Target, an N-acetylmuramoyl-L-alanine amidase domain-containing protein from Phascolarctobacterium: MQMQISSAPLLTAAKLAELVALGHNRISQIYLHWTAGHYGQLYDDYHFNIDADGSIYQTCTQLTELKSHTWHRNTGAIGIALCCACGALPHNGRDTEFGKFPPTPRQIDAAGKLVAKLAQGLNIPIDRGNVLTHCEAALIDGYGPYSGDAETRWDLWYLRDSPGDGAIKPGGQVIRGKALSYAKSSPLV

Starting minibinder: VKLTPNELEDATAFYQKLNKFKAKLGGSLSDDEIVAATKSYFRFHGYPDPDAAYESYLAVKDELAAQ

Structure prediction before any mutation:
């Protein structure tokens, strides 16, 4: 059973700066998800929901607000979800069927930009230890693909690198790569 | 009662989601049905043992409610 919310405000630059200021020294990690839902469906389990057109909705009051996105990794962590992937099937990873609501290029691009801004503002390194997909966290913890638990914690296992070279790559590699690129071209410091 | 940091995270998450389900479904479902719905929610989100999360919640529910 999923807990949809009917509406949330669009994230603004001013509101993001406020969230970062209040979260300073209290947030150490970012977890990336997809909702496994339809476009336009927002969920309360994340600090941010990114819809199909790349619009970023603020679904938290503070970054320290506990959300239920990643088992035993929620404290001191931000959850970011792409609103997509309803009916997706993981198969063996690279042959993922994304379904009727695939992650869009605008969602992937917006995720990279948001991760870059949060990581720079909160001094979070953009690497596999600190900015992870739900699937990557699950694999570290002994779950996800290849554990017999592939159906419940496999989101963002793979993504099409779009915008980019269009190849299917590990989802964390795609989003961290975009975030690193944006951090280089738009430094806050 | 002493909980580990992970048990306290589970308890706090359970408390929060249980209250949301009570607010939306309390007129339609019994308390036991709302607890069951909350456990099903966490199982869907990859919690390997929602019953343990519920027990952690029970251990500190009065402290959580006093905040």
């Amino acid at each position: 059973m999923q807990m949809q919310i009917s509406s949330a405000p669009l994230l603004t630059a001013a509101k993001l700066a406020e969230l970062v200021a209040l979260g300073h020294n209290r947030i150490s990690q970012i977890y990336l998800h997809w909702t496994a839902g339809h476009y336009g469906q927002l969920y309360d389990d994340y600090h941010f929901n990114i819809d199909a057109d790349g619009s970023i909705y603020q679904t938290c009051t503070q970054l320290t607000e506990l959300k239920s996105h990643t088992w035993h990794r929620n404290t001191g962590a931000i959850g970011i979800a792409l609103c997509c992937a309803c009916g997706a099937l993981p198969h063996n990873g690279r042959d993922t069927e994304f379904g009727k609501f695939p992650p869009t290029p605008r969602q992937i691009d917006a995720a990279g930009k948001l991760v870059a801004k949060l990581a720079q503002g909160l001094n979070i390194p953009i690497d596999r230890g600190n900015v992870l997909t739900h699937c990557e966290a699950a694999l570290i913890d002994g779950y996800g693909p290849y554990s017999g638990d592939a159906e419940t914690r496999w989101d963002l296992w793979y993504l099409r690198d779009s915008p980019g070279d269009g190849a299917i790559k590990p989802g964390g590699q795609v989003i961290r790569g975009k975030a690193l690129s944006y951090a280089k071209s738009s430094p806050l410091v | 009662v002493k909980l580990t940091p992970n048990e306290l995270e589970d308890a706090t998450a359970f408390y929060q989601k249980l209250n949301k389900f009570k607010a939306k479904l309390g007129g339609s479902l019994s308390d036991d049905e709302i607890v069951a719905a909350t456990k099903s929610y966490f199982r869907f989100h990859g919690y390997p043992d929602p019953d343990a999360a519920y027990e952690s919640y029970l251990a500190v529910k009065d402290e959580l409610a006093a905040q």

Every structure and binding effect described here is a computed prediction, not a measurement.

## Trial 1: N6Y and P48Y

Binder N6, in helix 1, rests on target H72, and loop residue P48 lies against target W71 and Y143. Swapping both for tyrosine is predicted to cause a large loss in affinity. No reliable complex emerges, perhaps because one site cannot fit an aromatic ring or the loop needs proline's rigidity. The starting design remains the parent sequence.

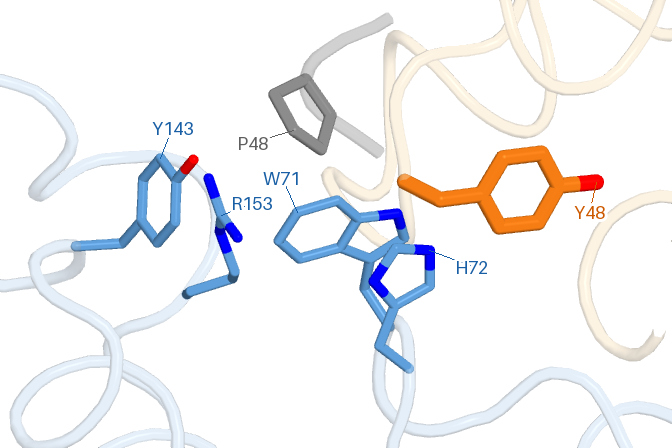
P48Y overlaid on the parent's pose near target W71 and Y143, with the old side chain gray, the new one orange and target residues blue. Each close-up shows one of several predicted models, with close polar atoms joined by dashes; the text follows the consensus of the predictions, so the two can differ.

## Trial 2: D10F and P48L

Binder D10 hydrogen-bonds to target H72, while P48 touches target W71 and Y143. Should these swaps be adopted, the target is predicted to be held far more weakly. The binder finds no convincing placement. Phenylalanine cannot make aspartate's hydrogen bond, though the second replacement of P48 could equally be responsible.

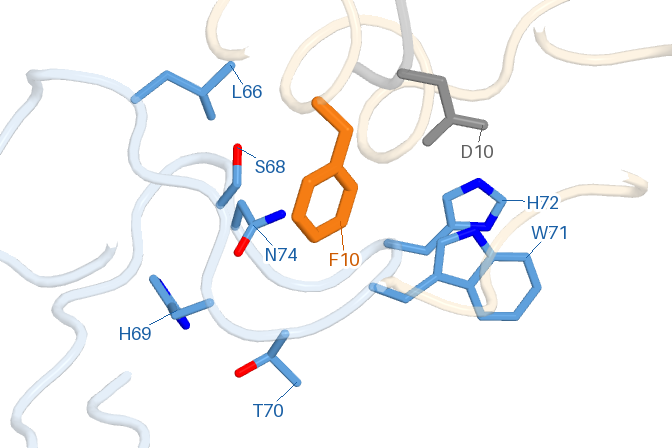
D10F overlaid on the parent's pose near target W71 and H72.

## Trial 3: K20R and Y47K

Binder K20 forms a salt bridge with target D44, and loop residue Y47 leans on target W71. The variant's modelled grip is about the same as before. R20 keeps the bridge and adds target M3, while K47 touches target W71 and Y143 and pairs with D149. Losses elsewhere, including a bond from binder E9 to the target R73 backbone, may offset these gains. Neither swap is kept.

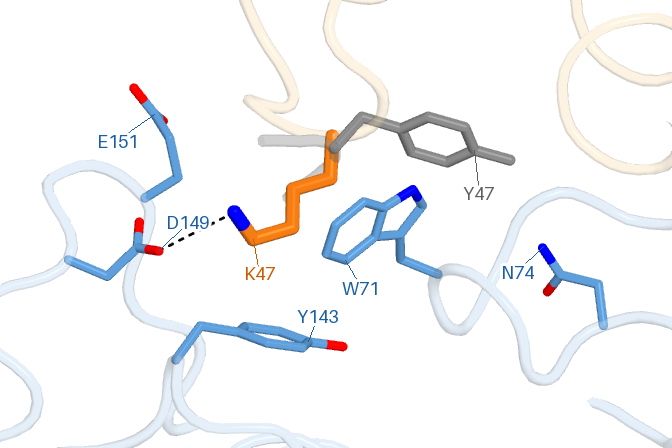
Y47K beside target W71, Y143 and D149.

## Trial 4: Y41N and F44H

In helix 2, binder Y41 touches and hydrogen-bonds to target D45, and F44 lies against target Q2. The pair of swaps is expected to favor complex formation. N41 bonds to the target M1 backbone, and H44 bonds to target Q2 and, through its backbone, R153. Binder R43 also gains a salt bridge with target D149. Smaller polar groups seem to suit the target's N-terminus, although neither swap can be credited alone. Both enter the parent sequence.

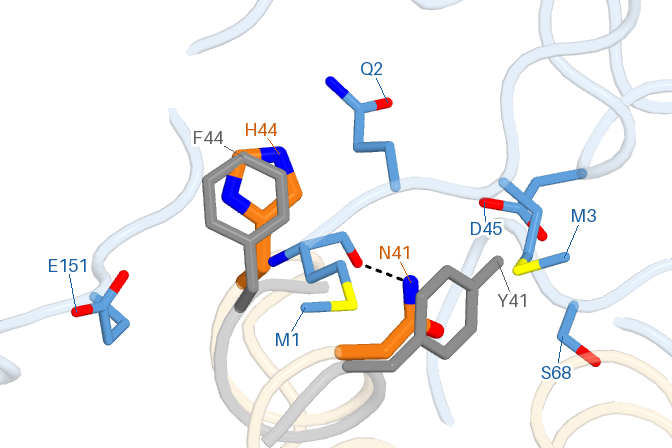
Y41N and F44H near target M1, Q2 and D45.

## Trial 5: K17L and Y47F

Binder K17 pairs with target D45, and Y47 now hydrogen-bonds to target N74 besides touching W71. The variant is predicted to bind less avidly than the parent sequence. L17 only grazes target M3, F47 retains just W71, and binder E9 loses several hydrogen bonds. The lost charge may matter more than the lost hydroxyl, since Y47K was tolerated in trial 3. The swaps are dropped.

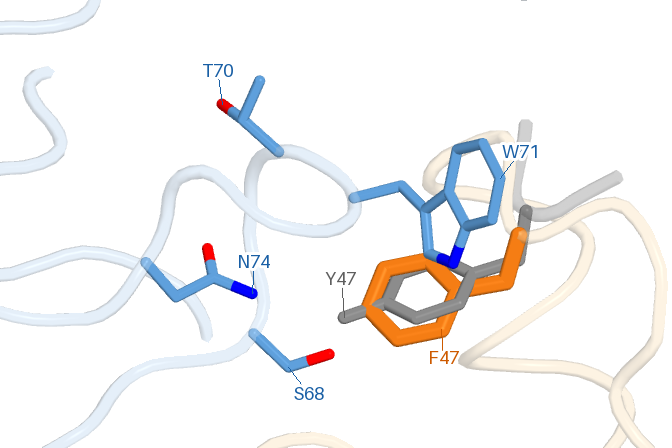
Y47F near target W71 and N74.

## Trial 6: F21L and Y47I

Binder F21, in helix 1, nestles against target M1 and M3, while Y47 engages target W71 and N74. The computed result is a steep loss in affinity. No dependable pose is found. Leucine may cover the methionines less well than a flat ring does, but the accompanying loop change prevents firm attribution.

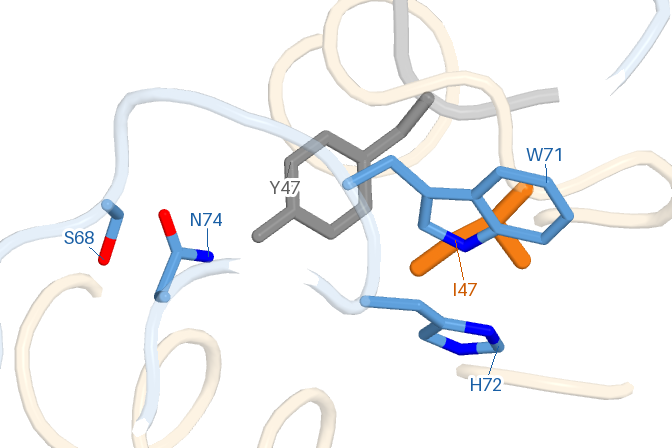
Y47I overlaid on the parent's pose near target W71 and N74.

## Trial 7: Q16K and S40A

Binder Q16 only brushes target L66, and S40 is similarly peripheral to target M1. With these swaps, the target is expected to be held more tightly. K16 settles against L66, binder K20 gains packing with target D44, and A40 still just skims M1. Lysine's long hydrocarbon stem may suit the leucine, and alanine may steady helix 2. Both are carried forward.

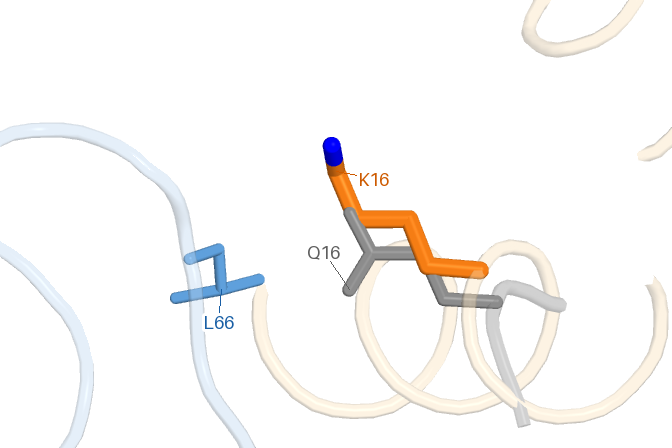
Q16K beside target L66.

## Trial 8: E9D and A13R

Binder E9 hydrogen-bonds to the target backbone from H72 through T75 and to the N74 and T75 side chains. Binder A13 sits at the edge of target L66 and S68. The variant's predicted grip is much looser, with no trustworthy complex. Aspartate may be too short to reach glutamate's partners, or arginine may crowd position 13.

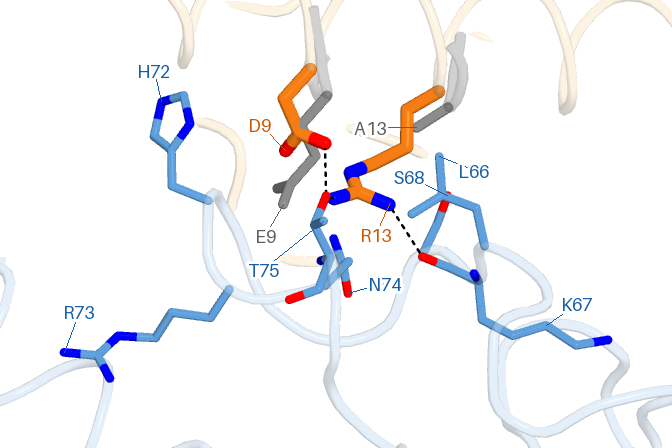
E9D and A13R near target L66, S68 and H72 through T75.

## Trial 9: A13K and F21T

Binder A13 lightly contacts target L66 and S68, and F21 covers target M1 and M3. These swaps are predicted to disfavor complex formation strongly. The model cannot place the binder with confidence. Lysine may overfill a narrow space, and threonine offers the methionines little nonpolar surface.

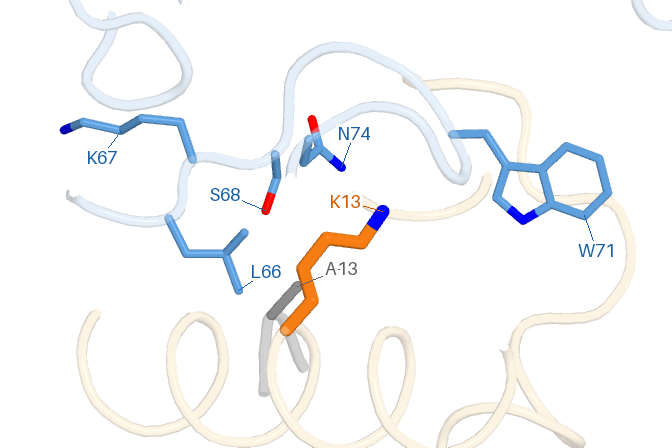
A13K near target L66 and S68.

## Trial 10: K20H and P48A

Binder K20 touches target M3 and bridges to D44 and E65, despite the like charge of nearby K67. Binder P48 rests on target W71. The variant is expected to bind less avidly than the parent sequence. A48 keeps its contact, but H20 retains only M3, and binder R43 loses its bridge to target D149. Shorter, mostly neutral histidine probably serves this acidic patch less well than lysine or arginine. The parent sequence stands.

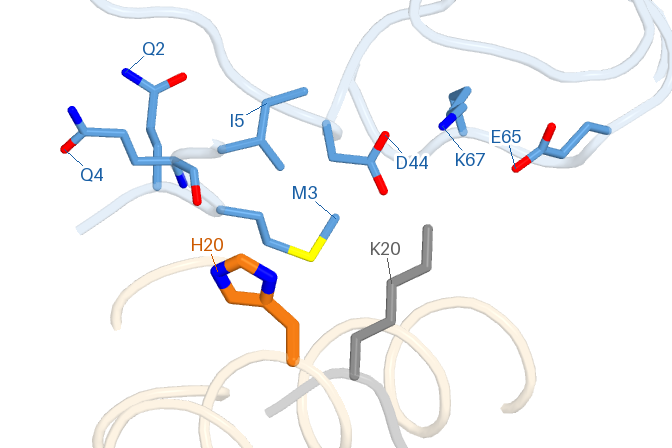
K20H near target M3, D44 and E65.

## Trial 11: F21L and Y47H

Binder F21 contacts target M1 and M3, and Y47 contacts target W71 and N74. Predicted affinity falls sharply, and no credible pose results. F21L is shared with trial 6, which casts suspicion on it, although histidine may also replace tyrosine poorly.

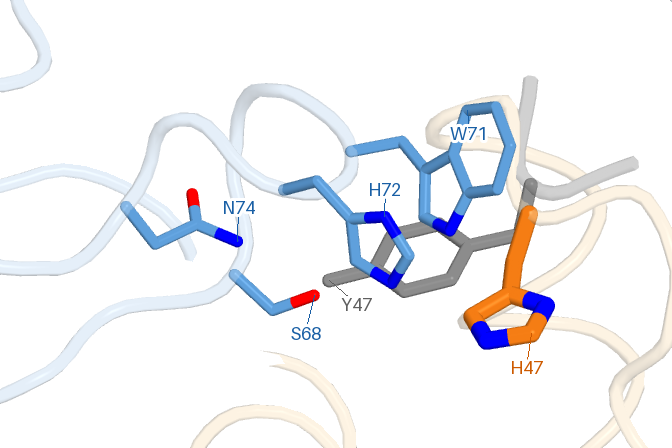
Y47H near target W71 and N74.

## Trial 12: D10Y and A13G

Binder D10 bonds to target H72, and A13 borders target L66 and S68. Should these swaps be adopted, the predicted hold on the target becomes far weaker. The binding pose is uncertain. As in trial 2, a ring replaces a small acid, and glycine may additionally loosen helix 1.

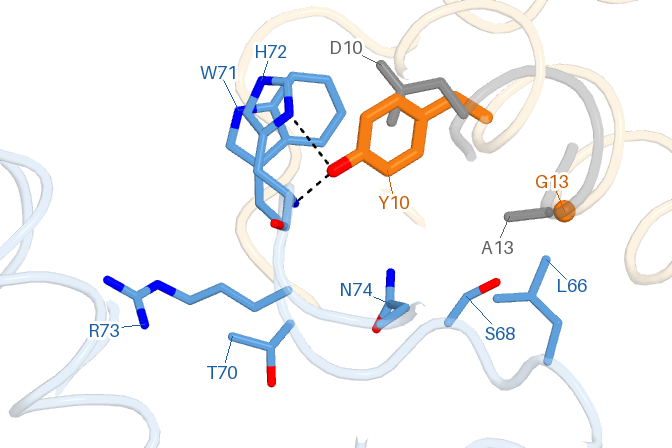
D10Y and A13G near target L66, S68 and H72.

## Trial 13: R43K and H44I

Binder R43 pairs with target D149 and lies along E151, while H44 bonds to target Q2 and R153. The variant's computed grip is looser than before. K43 keeps only E151, and I44 keeps Q2 packing and the backbone bond to R153 but cannot hydrogen-bond through its side chain. Binder H45 also loses its backbone bond to target H134. Shedding these polar links plausibly explains the decline, and neither swap is retained.

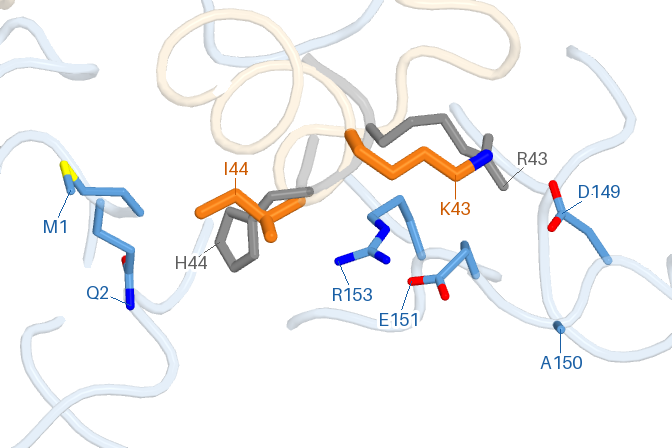
R43K and H44I near target Q2, D149, E151 and R153.

## Trial 14: A37L and H45Q

In helix 2, binder A37 touches target M1. Binder H45 contacts target D45 and Y46, bonding to D45 and, through its backbone, H134. The swaps are predicted to favor complex formation. Q45 keeps both bonds, adds others to target Q2 and Y46, and lies against H69, while binder F42 gains target S68. L37 hardly reaches M1, so glutamine's flexible amide, both donor and acceptor, is the likelier contributor. Both swaps join the parent sequence.

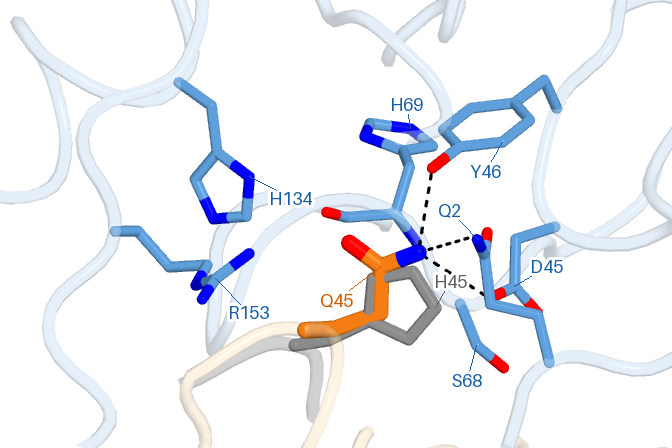
H45Q among target Q2, D45, Y46 and H69.

## Trial 15: F21M and N41W

Binder F21 now rests on target M3, and N41 bonds to target D45. The variant is predicted to bind far less avidly than the parent sequence. No reliable complex is obtained. Tyrosine once fitted at position 41, but tryptophan is bulkier still, and F21 again loses its ring.

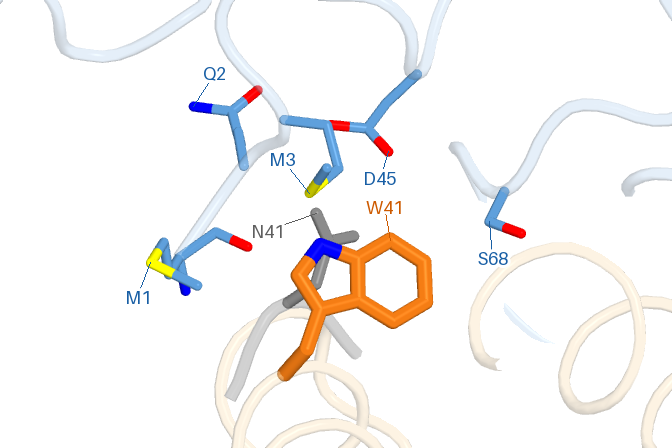
N41W near target M1, Q2 and D45.

## Trial 16: L37F and R43P

Binder L37 skims target M1, and R43 lies along target E151. A large loss in affinity is expected, with no well-defined pose. Proline may distort helix 2 just before the interface residues H44 and Q45, though phenylalanine could also crowd M1.

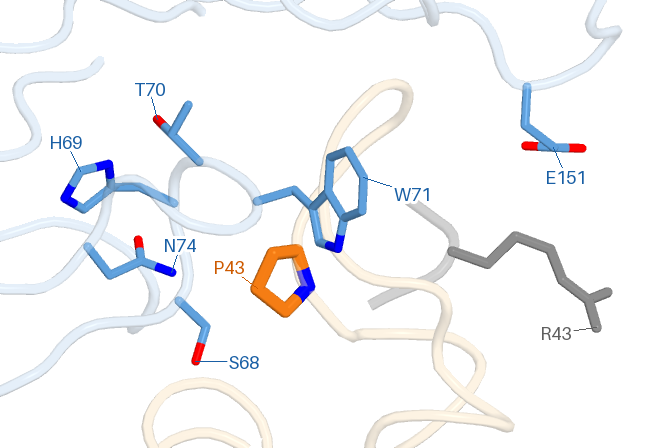
R43P overlaid on the parent's pose near target W71 and E151.

## Resulting design

The best design comes from trial 14 and carries Q16K, A37L, S40A, Y41N, F44H and H45Q. Its interface is confidently modelled, and it is predicted to bind far better than the starting design.

Final sequence: VKLTPNELEDATAFYKKLNKFKAKLGGSLSDDEIVALTKANFRHQGYPDPDAAYESYLAVKDELAAQ

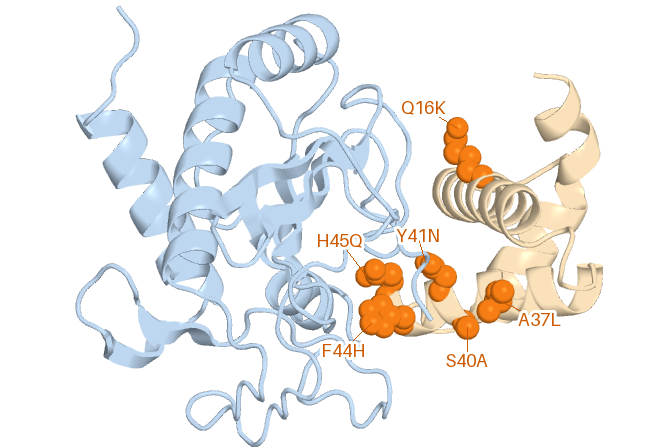
The final complex, with the target pale blue, the binder pale orange and side chains that differ from the start as orange spheres.

## What the target wants

On binder helix 1, the predictions favor glutamate at 9 for the target's H72–T75 loop, aspartate at 10 for H72, and alanine at 13. They favor lysine at 16 against target L66, long positive side chains at 17 and 20 for the acidic D44, D45 and E65, and phenylalanine at 21 against M3.

On helix 2, they favor asparagine at 41, histidine at 44 and glutamine at 45, which hydrogen-bond to target Q2, D45 and Y46, with arginine at 43 beside E151. In the binder's loop, Y47 and P48 cover target W71, and lysine appears tolerable at 47.

The predictions argue against rings at 10, shortening E9, replacing A13 or F21, neutralizing 17 or 20, bulk at 48, tryptophan at 41 and proline in helix 2. Because every trial pairs two swaps, each single-position preference remains an inference.